The target is an archaeal NusA-like transcription termination signal-binding factor, or possibly one domain of it.

Target sequence: MVRIKLDTDSLRFVGLFESVTGARVKDCIVGNNKIIFVVEEGQAGLAIGRRGSNIVALQNKLNKKVEVIEFSQDPVKFASNIFHPAKLGRSYVSTDSSGNSILHLSPESDKGLVKSKFKYATQLIKRYHNITIVRLT

The binder is a 118-residue nanobody with the starting sequence: QVQLVQSGGGLVQAGGSLRLSCAASVRNFKILLMGWYRQAPGKQRELVADILKNGIAYYADSGKGRFTISRDNAKNTVYLQMNRLKPEDTAVYYCHAFLKKDGPESAWGQGTQVTVSS

A model of the two together, with the target as the first chain:
Amino acid sequence: MVRIKLDTDSLRFVGLFESVTGARVKDCIVGNNKIIFVVEEGQAGLAIGRRGSNIVALQNKLNKKVEVIEFSQDPVKFASNIFHPAKLGRSYVSTDSSGNSILHLSPESDKGLVKSKFKYATQLIKRYHNITIVRLT
Amino acid sequence: QVQLVQSGGGLVQAGGSLRLSCAASVRNFKILLMGWYRQAPGKQRELVADILKNGIAYYADSGKGRFTISRDNAKNTVYLQMNRLKPEDTAVYYCHAFLKKDGPESAWGQGTQVTVSS
Repeated sequence: MVRIKLDTDSLRFVGLFESVTGARVKDCIVGNNKIIFVVEEGQAGLAIGRRGSNIVALQNKLNKKVEVIEFSQDPVKFASNIFHPAKLGRSYVSTDSSGNSILHLSPESDKGLVKSKFKYATQLIKRYHNITIVRLT
Repeated sequence: QVQLVQSGGGLVQAGGSLRLSCAASVRNFKILLMGWYRQAPGKQRELVADILKNGIAYYADSGKGRFTISRDNAKNTVYLQMNRLKPEDTAVYYCHAFLKKDGPESAWGQGTQVTVSS
């Protein structure tokens, strides 16, 4: 089980987010100008709210960009959620002869966006899935 | 159907202390969080501190270590204890409530002047 390391700021962000949205937070990543909330599977719509109203209100209150990523037990689906709105084509997990689990991603659109997110997407995928290597093809 | 009534404030010498109080009277709203903002002349309104219903507090850097926010859930009241006040703390202080009825909304108190003389 991976646990969030929560400082005072992260606890406040999660508490406010869950109170506003009703969605359950799995992870909270705080950047310079952005907060990323990873929400439990099935809860992205609840988190975003009608016409994005929850996100707009949270951004205004926190004076930061707010991004929502839906967790998935499927590492391919989780990657797709992270890279939204970019489309991933044929993506799959393989195992090499050394026992490494490799997630293969094949971007079909917005390749610049995919490249810009790749480092933090890899960190998120490895945190929640038994994936050793993430590859773009 | 939301009213935030502030009390406290005034003139104090540098190094002194003040306590601000804000009582919320709400009907048909759920209070998500309450706190304090301030606005100095010519500057934008900025967050000072806020506190969730469960007691988790946040402090902006400007008051960290000197200000303490607390709340009384039974009275829907929040307090800001401001110690070691500086002339830079001179501003109008506004109580803020972050509320939910259908979607999230803000409500504001009337403001109270805090003036810190050197």

The site spans two helical stretches of the target, one bearing L11, R12, G15, L16, S19 and V20, the other S53, N54, A57 and K61, with R50 in a nearby loop. Numbering is sequential along each chain, and mutations always refer to the binder. All structures and binding changes described here come from computational prediction, not measurement.

## Round 1

The first variant is D50→R + A57→L + Y58→A + P104→G. In CDR2, D50 forms salt bridges with target R12 and K61, A57 grazes target T8, and Y58 rests against target R12. P104, in CDR3, contacts target V20 and A57.

The set is predicted to impair binding severely and yields no reliable complex. Placing arginine between two positive side chains is a plausible cause, although the other mutations may contribute.

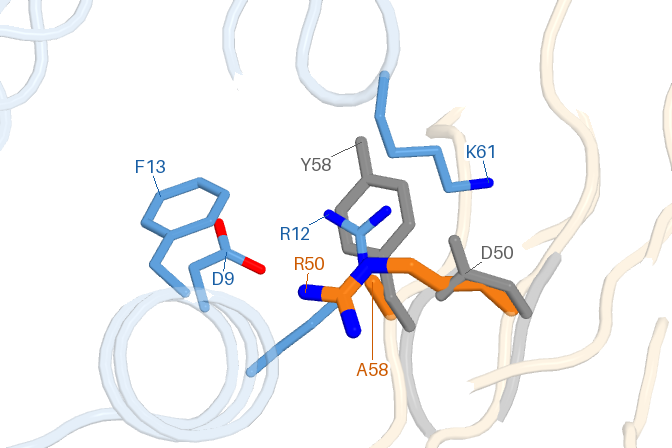
D50→R and Y58→A overlaid on the earlier pose near target R12 and K61, with old side chains gray, new ones orange and target residues blue. Dashes in these pictures mark polar contacts in a single prediction; the discussion ignores those that don't recur across predictions.

## Round 2

L32→F + L33→I + I56→M + H96→W is also applied to the starting design. L32 lies against target S19 and V20, L33 against L16 and K61, I56 against L11 and R12, and H96 against K61.

Affinity is expected to fall sharply, and the binder cannot be placed with confidence. The two larger rings may crowd the interface.

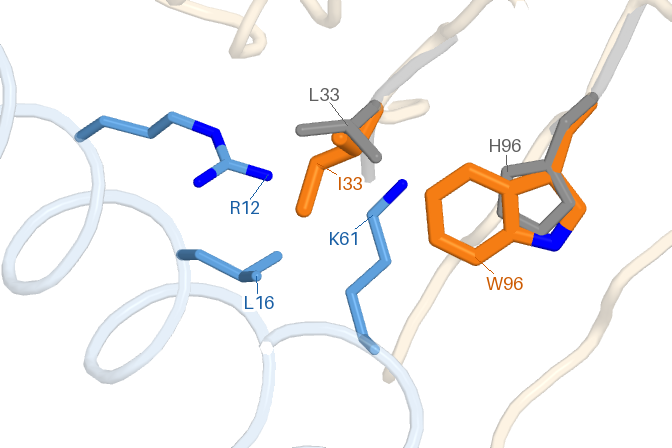
H96→W and L33→I overlaid on the earlier pose near target R12, L16 and K61.

## Round 3

In L32→V + F98→W + G103→A + S106→N, L32 touches target S19 and V20, while F98 reaches across target L16, V20, A57 and K61. G103 and S106 make no stable contact.

Predicted binding is essentially unchanged, so the starting design remains the running best. W98 adds target L58 to its contacts, V32 keeps only V20, and A103 brushes S53. Binder K30 gains a hydrogen bond to the target S19 backbone, while L33 leaves K61. These gains and losses may cancel.

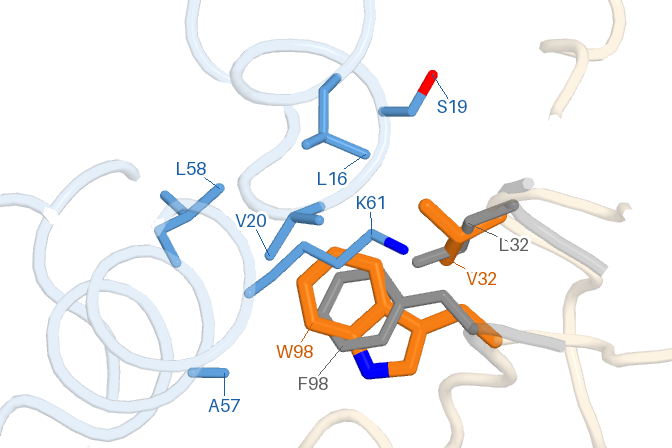
F98→W and L32→V with target L16, S19, V20, A57, L58 and K61.

## Round 4

L32→I + I56→M + Y58→F + K100→W alters the contacts of L32 with target S19 and V20, I56 with L11 and R12, and Y58 with R12. K100 donates a hydrogen bond to the target V20 backbone.

A large reduction in affinity is expected, with no dependable binding geometry. Three of the substitutions are conservative, which casts suspicion on losing lysine's flexible donor without establishing it as the cause.

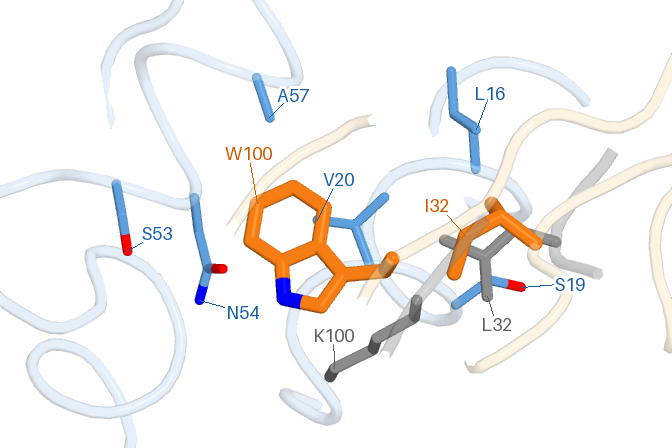
K100→W and L32→I near target L16, S19, V20, S53, N54 and A57.

## Round 5

Next is L32→Y + I56→F + Y58→N + F98→E. L32 meets target S19 and V20, I56 and Y58 share target R12, and F98 covers the patch around target L16 and V20.

These mutations are predicted to impair binding greatly, leaving the complex unresolved. Burying glutamate against hydrophobic side chains would be costly, and the new rings may fit poorly.

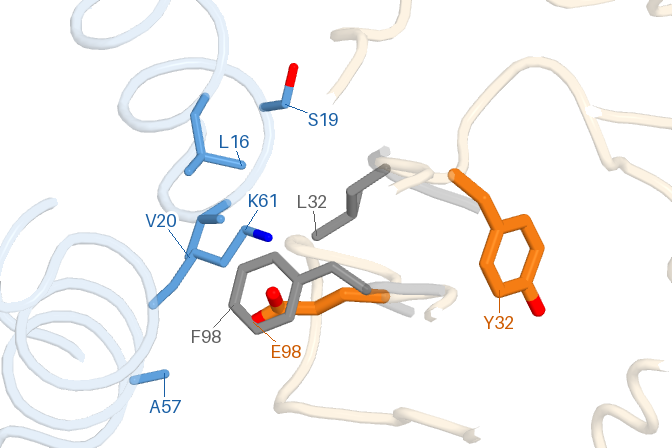
F98→E and L32→Y overlaid on the earlier pose near target L16, S19, V20 and K61.

## Round 6

Y58→D + F98→W + K100→Y + P104→L replaces one partner of target R12, Y58, and three CDR3 residues that all contact target V20.

The variant is expected to reduce affinity drastically and has no convincing pose. Since W98 is tolerated in round 3, the other mutations, or their combination with it, are likelier causes.

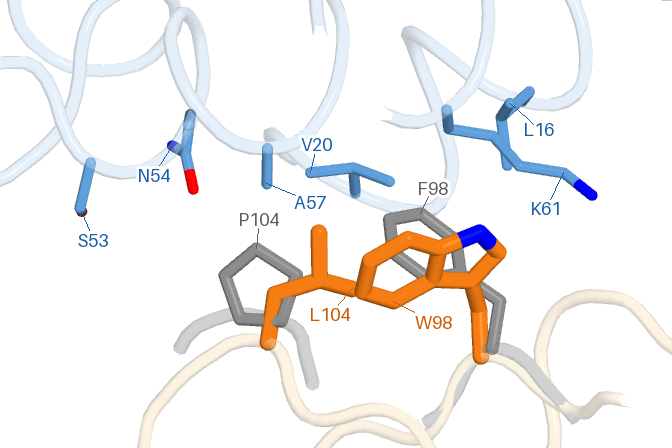
F98→W and P104→L overlaid on the earlier pose near target L16, V20, A57 and K61.

## Round 7

L32→V + F98→L + G103→A revisits L32, beside target S19 and V20, and F98, which spans both target helices. G103 has no lasting contact.

This combination is predicted to improve binding and becomes the running best. V32 retains target S19, L98 only skims L16 and V20, and A103 brushes S53. Binder K30 gains a hydrogen bond to the target S19 backbone, and P104 now meets target S53.

Smaller side chains may let the loops settle more comfortably. The contrast with round 3 points toward leucine at 98, although that variant also carries S106→N.

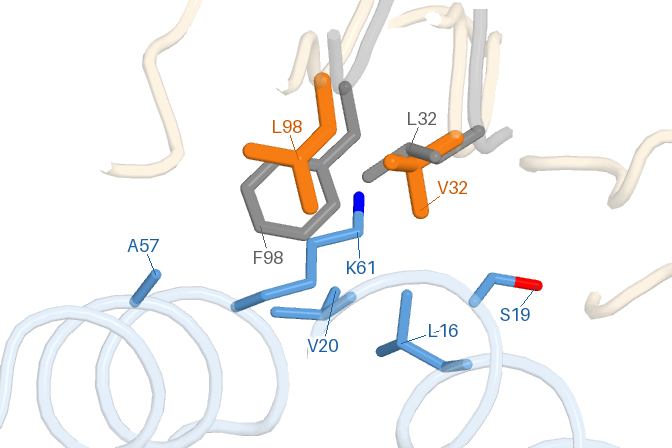
F98→L and L32→V with target L16, S19, V20, A57 and K61.

## Round 8

The new running best receives L52→Y + L98→V + A103→Y. L52 sits against target G15 and L16, L98 lightly touches L16 and V20, and A103 grazes S53.

Predicted binding deteriorates steeply, and no reliable complex emerges. Either tyrosine may be too large for its place against a helix.

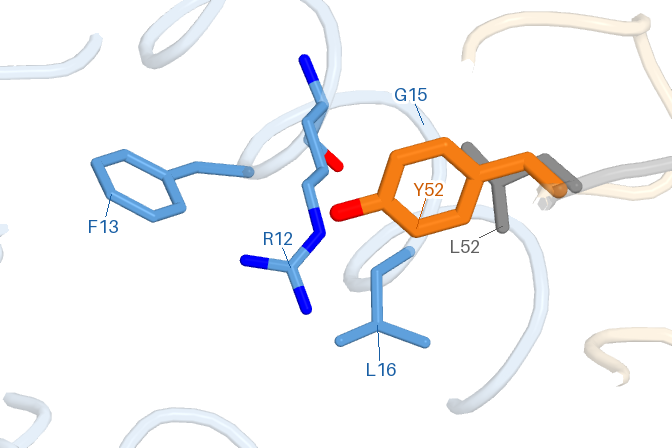
L52→Y overlaid on the earlier pose near target R12, F13, G15 and L16.

## Round 9

K30→E + H96→G + L98→G affects the hydrogen bond from K30 to the target S19 backbone, along with the light contacts of H96 with target K61 and L98 with L16 and V20.

The expected loss of affinity is large, and the binder's position is uncertain. Glutamate cannot donate to a backbone carbonyl, and two glycines may loosen CDR3.

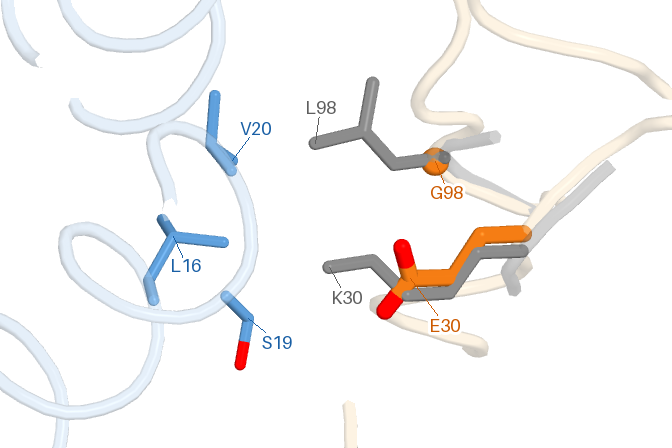
L98→G and K30→E overlaid on the earlier pose near target L16, S19 and V20.

## Round 10

L33→I + D50→E + D102→E preserves each side chain's character. L33 contacts target K61, D50 bridges target R12 and K61, and D102 just reaches target R50.

The set is predicted to impair binding. E50 keeps both salt bridges, it and I33 reach target L16, and E102 grazes target R50 and S53. Binder Y58 and K100 gain hydrogen bonds, but K30 loses its own and I56 leaves target L11 and R12. The longer acid may shift the binder, so charge alone may not suffice.

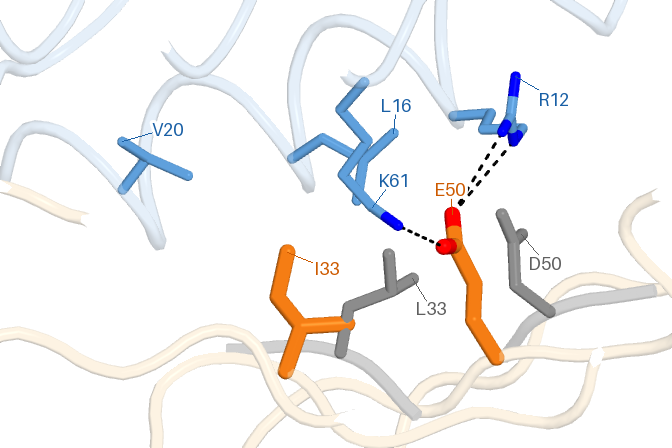
D50→E and L33→I with target R12, L16, V20 and K61.

## Round 11

In K30→I + L33→N + L52→F + A103→V, the outgoing residues contact, in order, the target's S19 backbone, K61, the G15/L16 pair and, faintly, S53.

Lower affinity is expected. N33 touches target L16 and hydrogen-bonds to K61, F52 keeps G15 and L16, and V103 presses on S53. However, I30 makes no stable contact, and I56 again leaves target L11 and R12. These two losses, shared with round 10, may outweigh the gains.

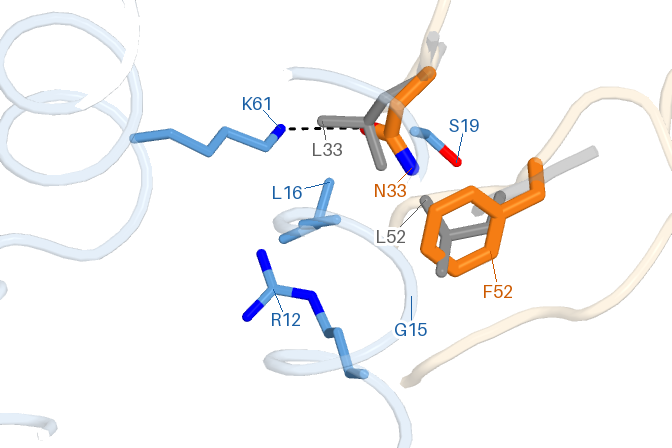
L52→F and L33→N with target R12, G15, L16, S19 and K61.

## Round 12

L33→F + D50→R + L52→I + Y58→F involves L33 at target K61, L52 at target G15 and L16, and two partners of target R12, D50 and Y58.

A severe impairment of binding is predicted, with no trustworthy pose. As in round 1, charge reversal at binder position 50 is a likely contributor.

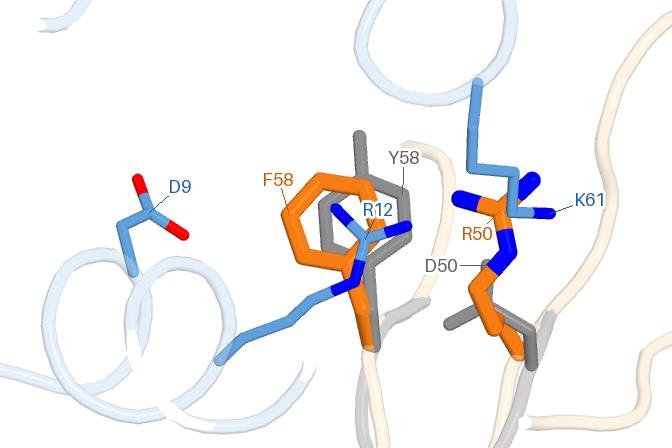
D50→R and Y58→F overlaid on the earlier pose near target D9, R12 and K61.

## Round 13

The next set is K30→R + I56→L + A57→P + S106→D. K30 hydrogen-bonds to the target S19 backbone, and I56 lies against target L11 and R12. Binder A57 and S106 have no steady partners.

The mutations are expected to enhance affinity, and all four enter the running best. R30 preserves the hydrogen bond, L56 touches its partners only lightly, and P57 and D106 stay clear of the target. The contacts do not explain the gain. Proline may stiffen CDR2, but no mutation is tested alone.

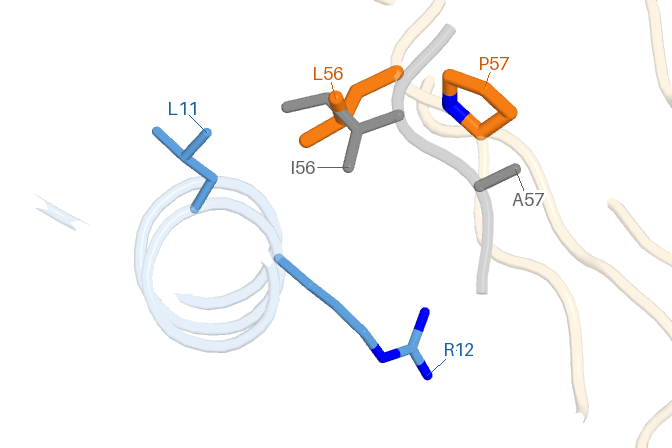
I56→L and A57→P with target L11 and R12.

## Round 14

D50→V + L98→M + A103→Y is built on this updated design. D50 pairs with target R12 and K61, while L98 skims target L16 and V20 and A103 skims S53.

Binding is predicted to suffer badly, and the complex is poorly defined. Valine cannot form either salt bridge, and Y103 may crowd the helix.

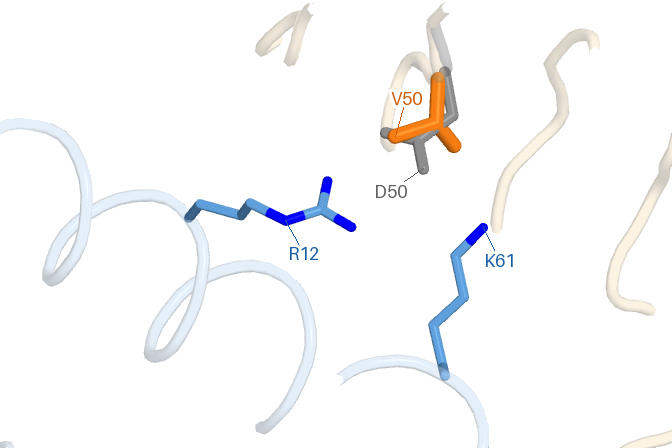
D50→V overlaid on the earlier pose near target R12 and K61.

## Round 15

D50→N + L52→F + Y58→F + D102→L changes the bridging D50, L52 at target G15 and L16, Y58 at target R12, and D102 near target R50.

The variant is expected to reduce affinity greatly and lacks a credible pose. Asparagine keeps aspartate's shape without its charge, which suggests that the charge matters, though three other residues change too.

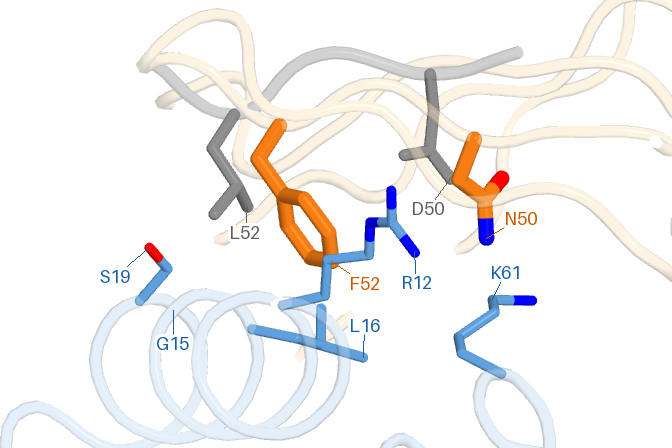
L52→F and D50→N near target R12, G15, L16, S19 and K61.

## Round 16

R30→W + L33→Q + D50→W + H96→V replaces the R30 donor to the target S19 backbone and three neighbors of target K61: L33, D50 and, more loosely, H96.

Predicted affinity drops steeply, with no reliable placement of the binder. A bulky, neutral ring at position 50 probably disrupts the pairing with target R12 and K61.

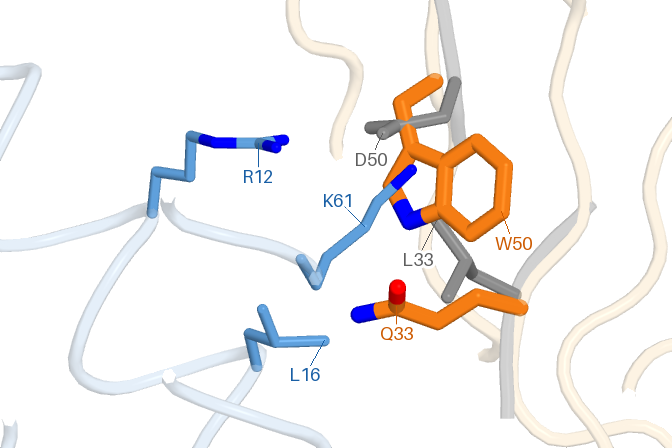
L33→Q and D50→W overlaid on the earlier pose near target R12, L16 and K61.

## Round 17

L98→I + A103→V + P104→A is confined to CDR3. L98 grazes target L16 and V20, A103 grazes S53, and P104 rests on target S53, N54 and A57.

These changes are predicted to impair binding. I98 now contacts target K61 and V103 sits against S53, but A104 only brushes target V20 and A57. Losing proline's packing and rigidity may account for the decline.

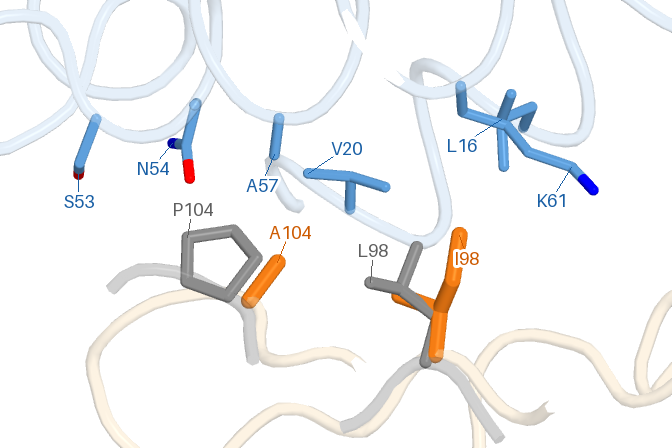
P104→A and L98→I with target L16, V20, S53, N54, A57 and K61.

## Round 18

L33→Q + D50→W + Y58→W + K100→Y alters L33, D50 and Y58, which surround target R12 and K61, and K100, which hydrogen-bonds to the target V20 backbone.

A major reduction in affinity is expected, and no dependable complex forms. The simultaneous loss of the acid and the lysine donor is a plausible reason.

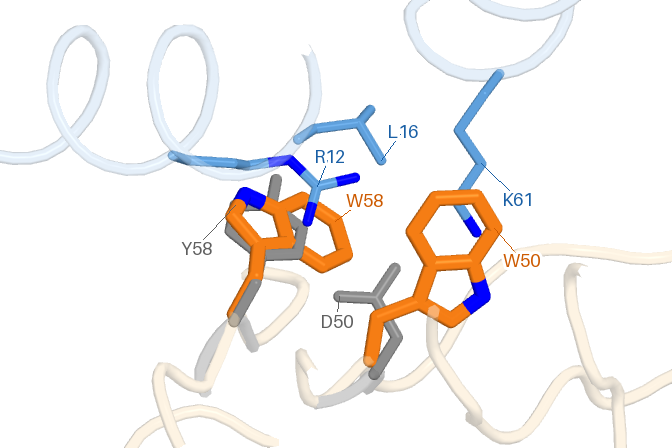
D50→W and Y58→W overlaid on the earlier pose near target R12, L16 and K61.

## The resulting design

The best design overall comes from round 13 and carries K30→R + L32→V + I56→L + A57→P + F98→L + G103→A + S106→D. It is predicted to bind far better than the starting nanobody, with moderate confidence in the modelled interface.

Its sequence is: QVQLVQSGGGLVQAGGSLRLSCAASVRNFRIVLMGWYRQAPGKQRELVADILKNGLPYYADSGKGRFTISRDNAKNTVYLQMNRLKPEDTAVYYCHALLKKDAPEDAWGQGTQVTVSS

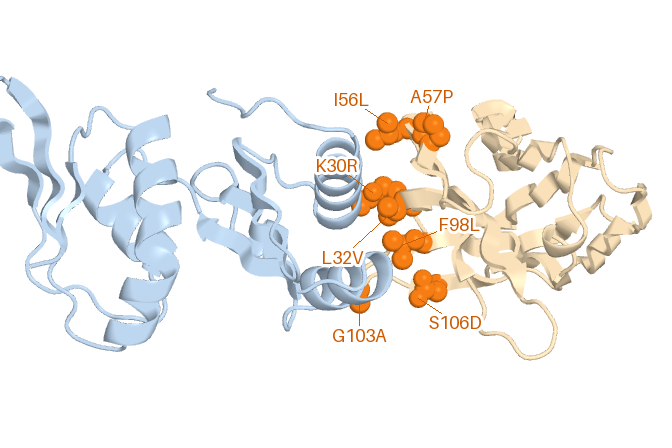
The final complex, with the target pale blue, the binder pale orange and side chains that differ from the start as orange spheres.

Because every variant combines several mutations, the preferences at single positions remain inferences. The predictions favor aspartate at binder position 50 to bridge target R12 and K61, supported by Y58 against R12, and by L33 and the hydrogen-bonding framework residue Y37 at K61. They also favor long, positive donors at 30 and 100 for the target S19 and V20 backbone.

Elsewhere the preferred binder side chains are modest and nonpolar: V32 at target S19, L52 at G15 and L16, L98 near L16 and V20, and A103 and P104 along the helix bearing S53. The predictions argue against neutralizing or reversing the charge at 50, replacing Y58, H96 or K100, and adding aromatic bulk at 32, 52 or 103.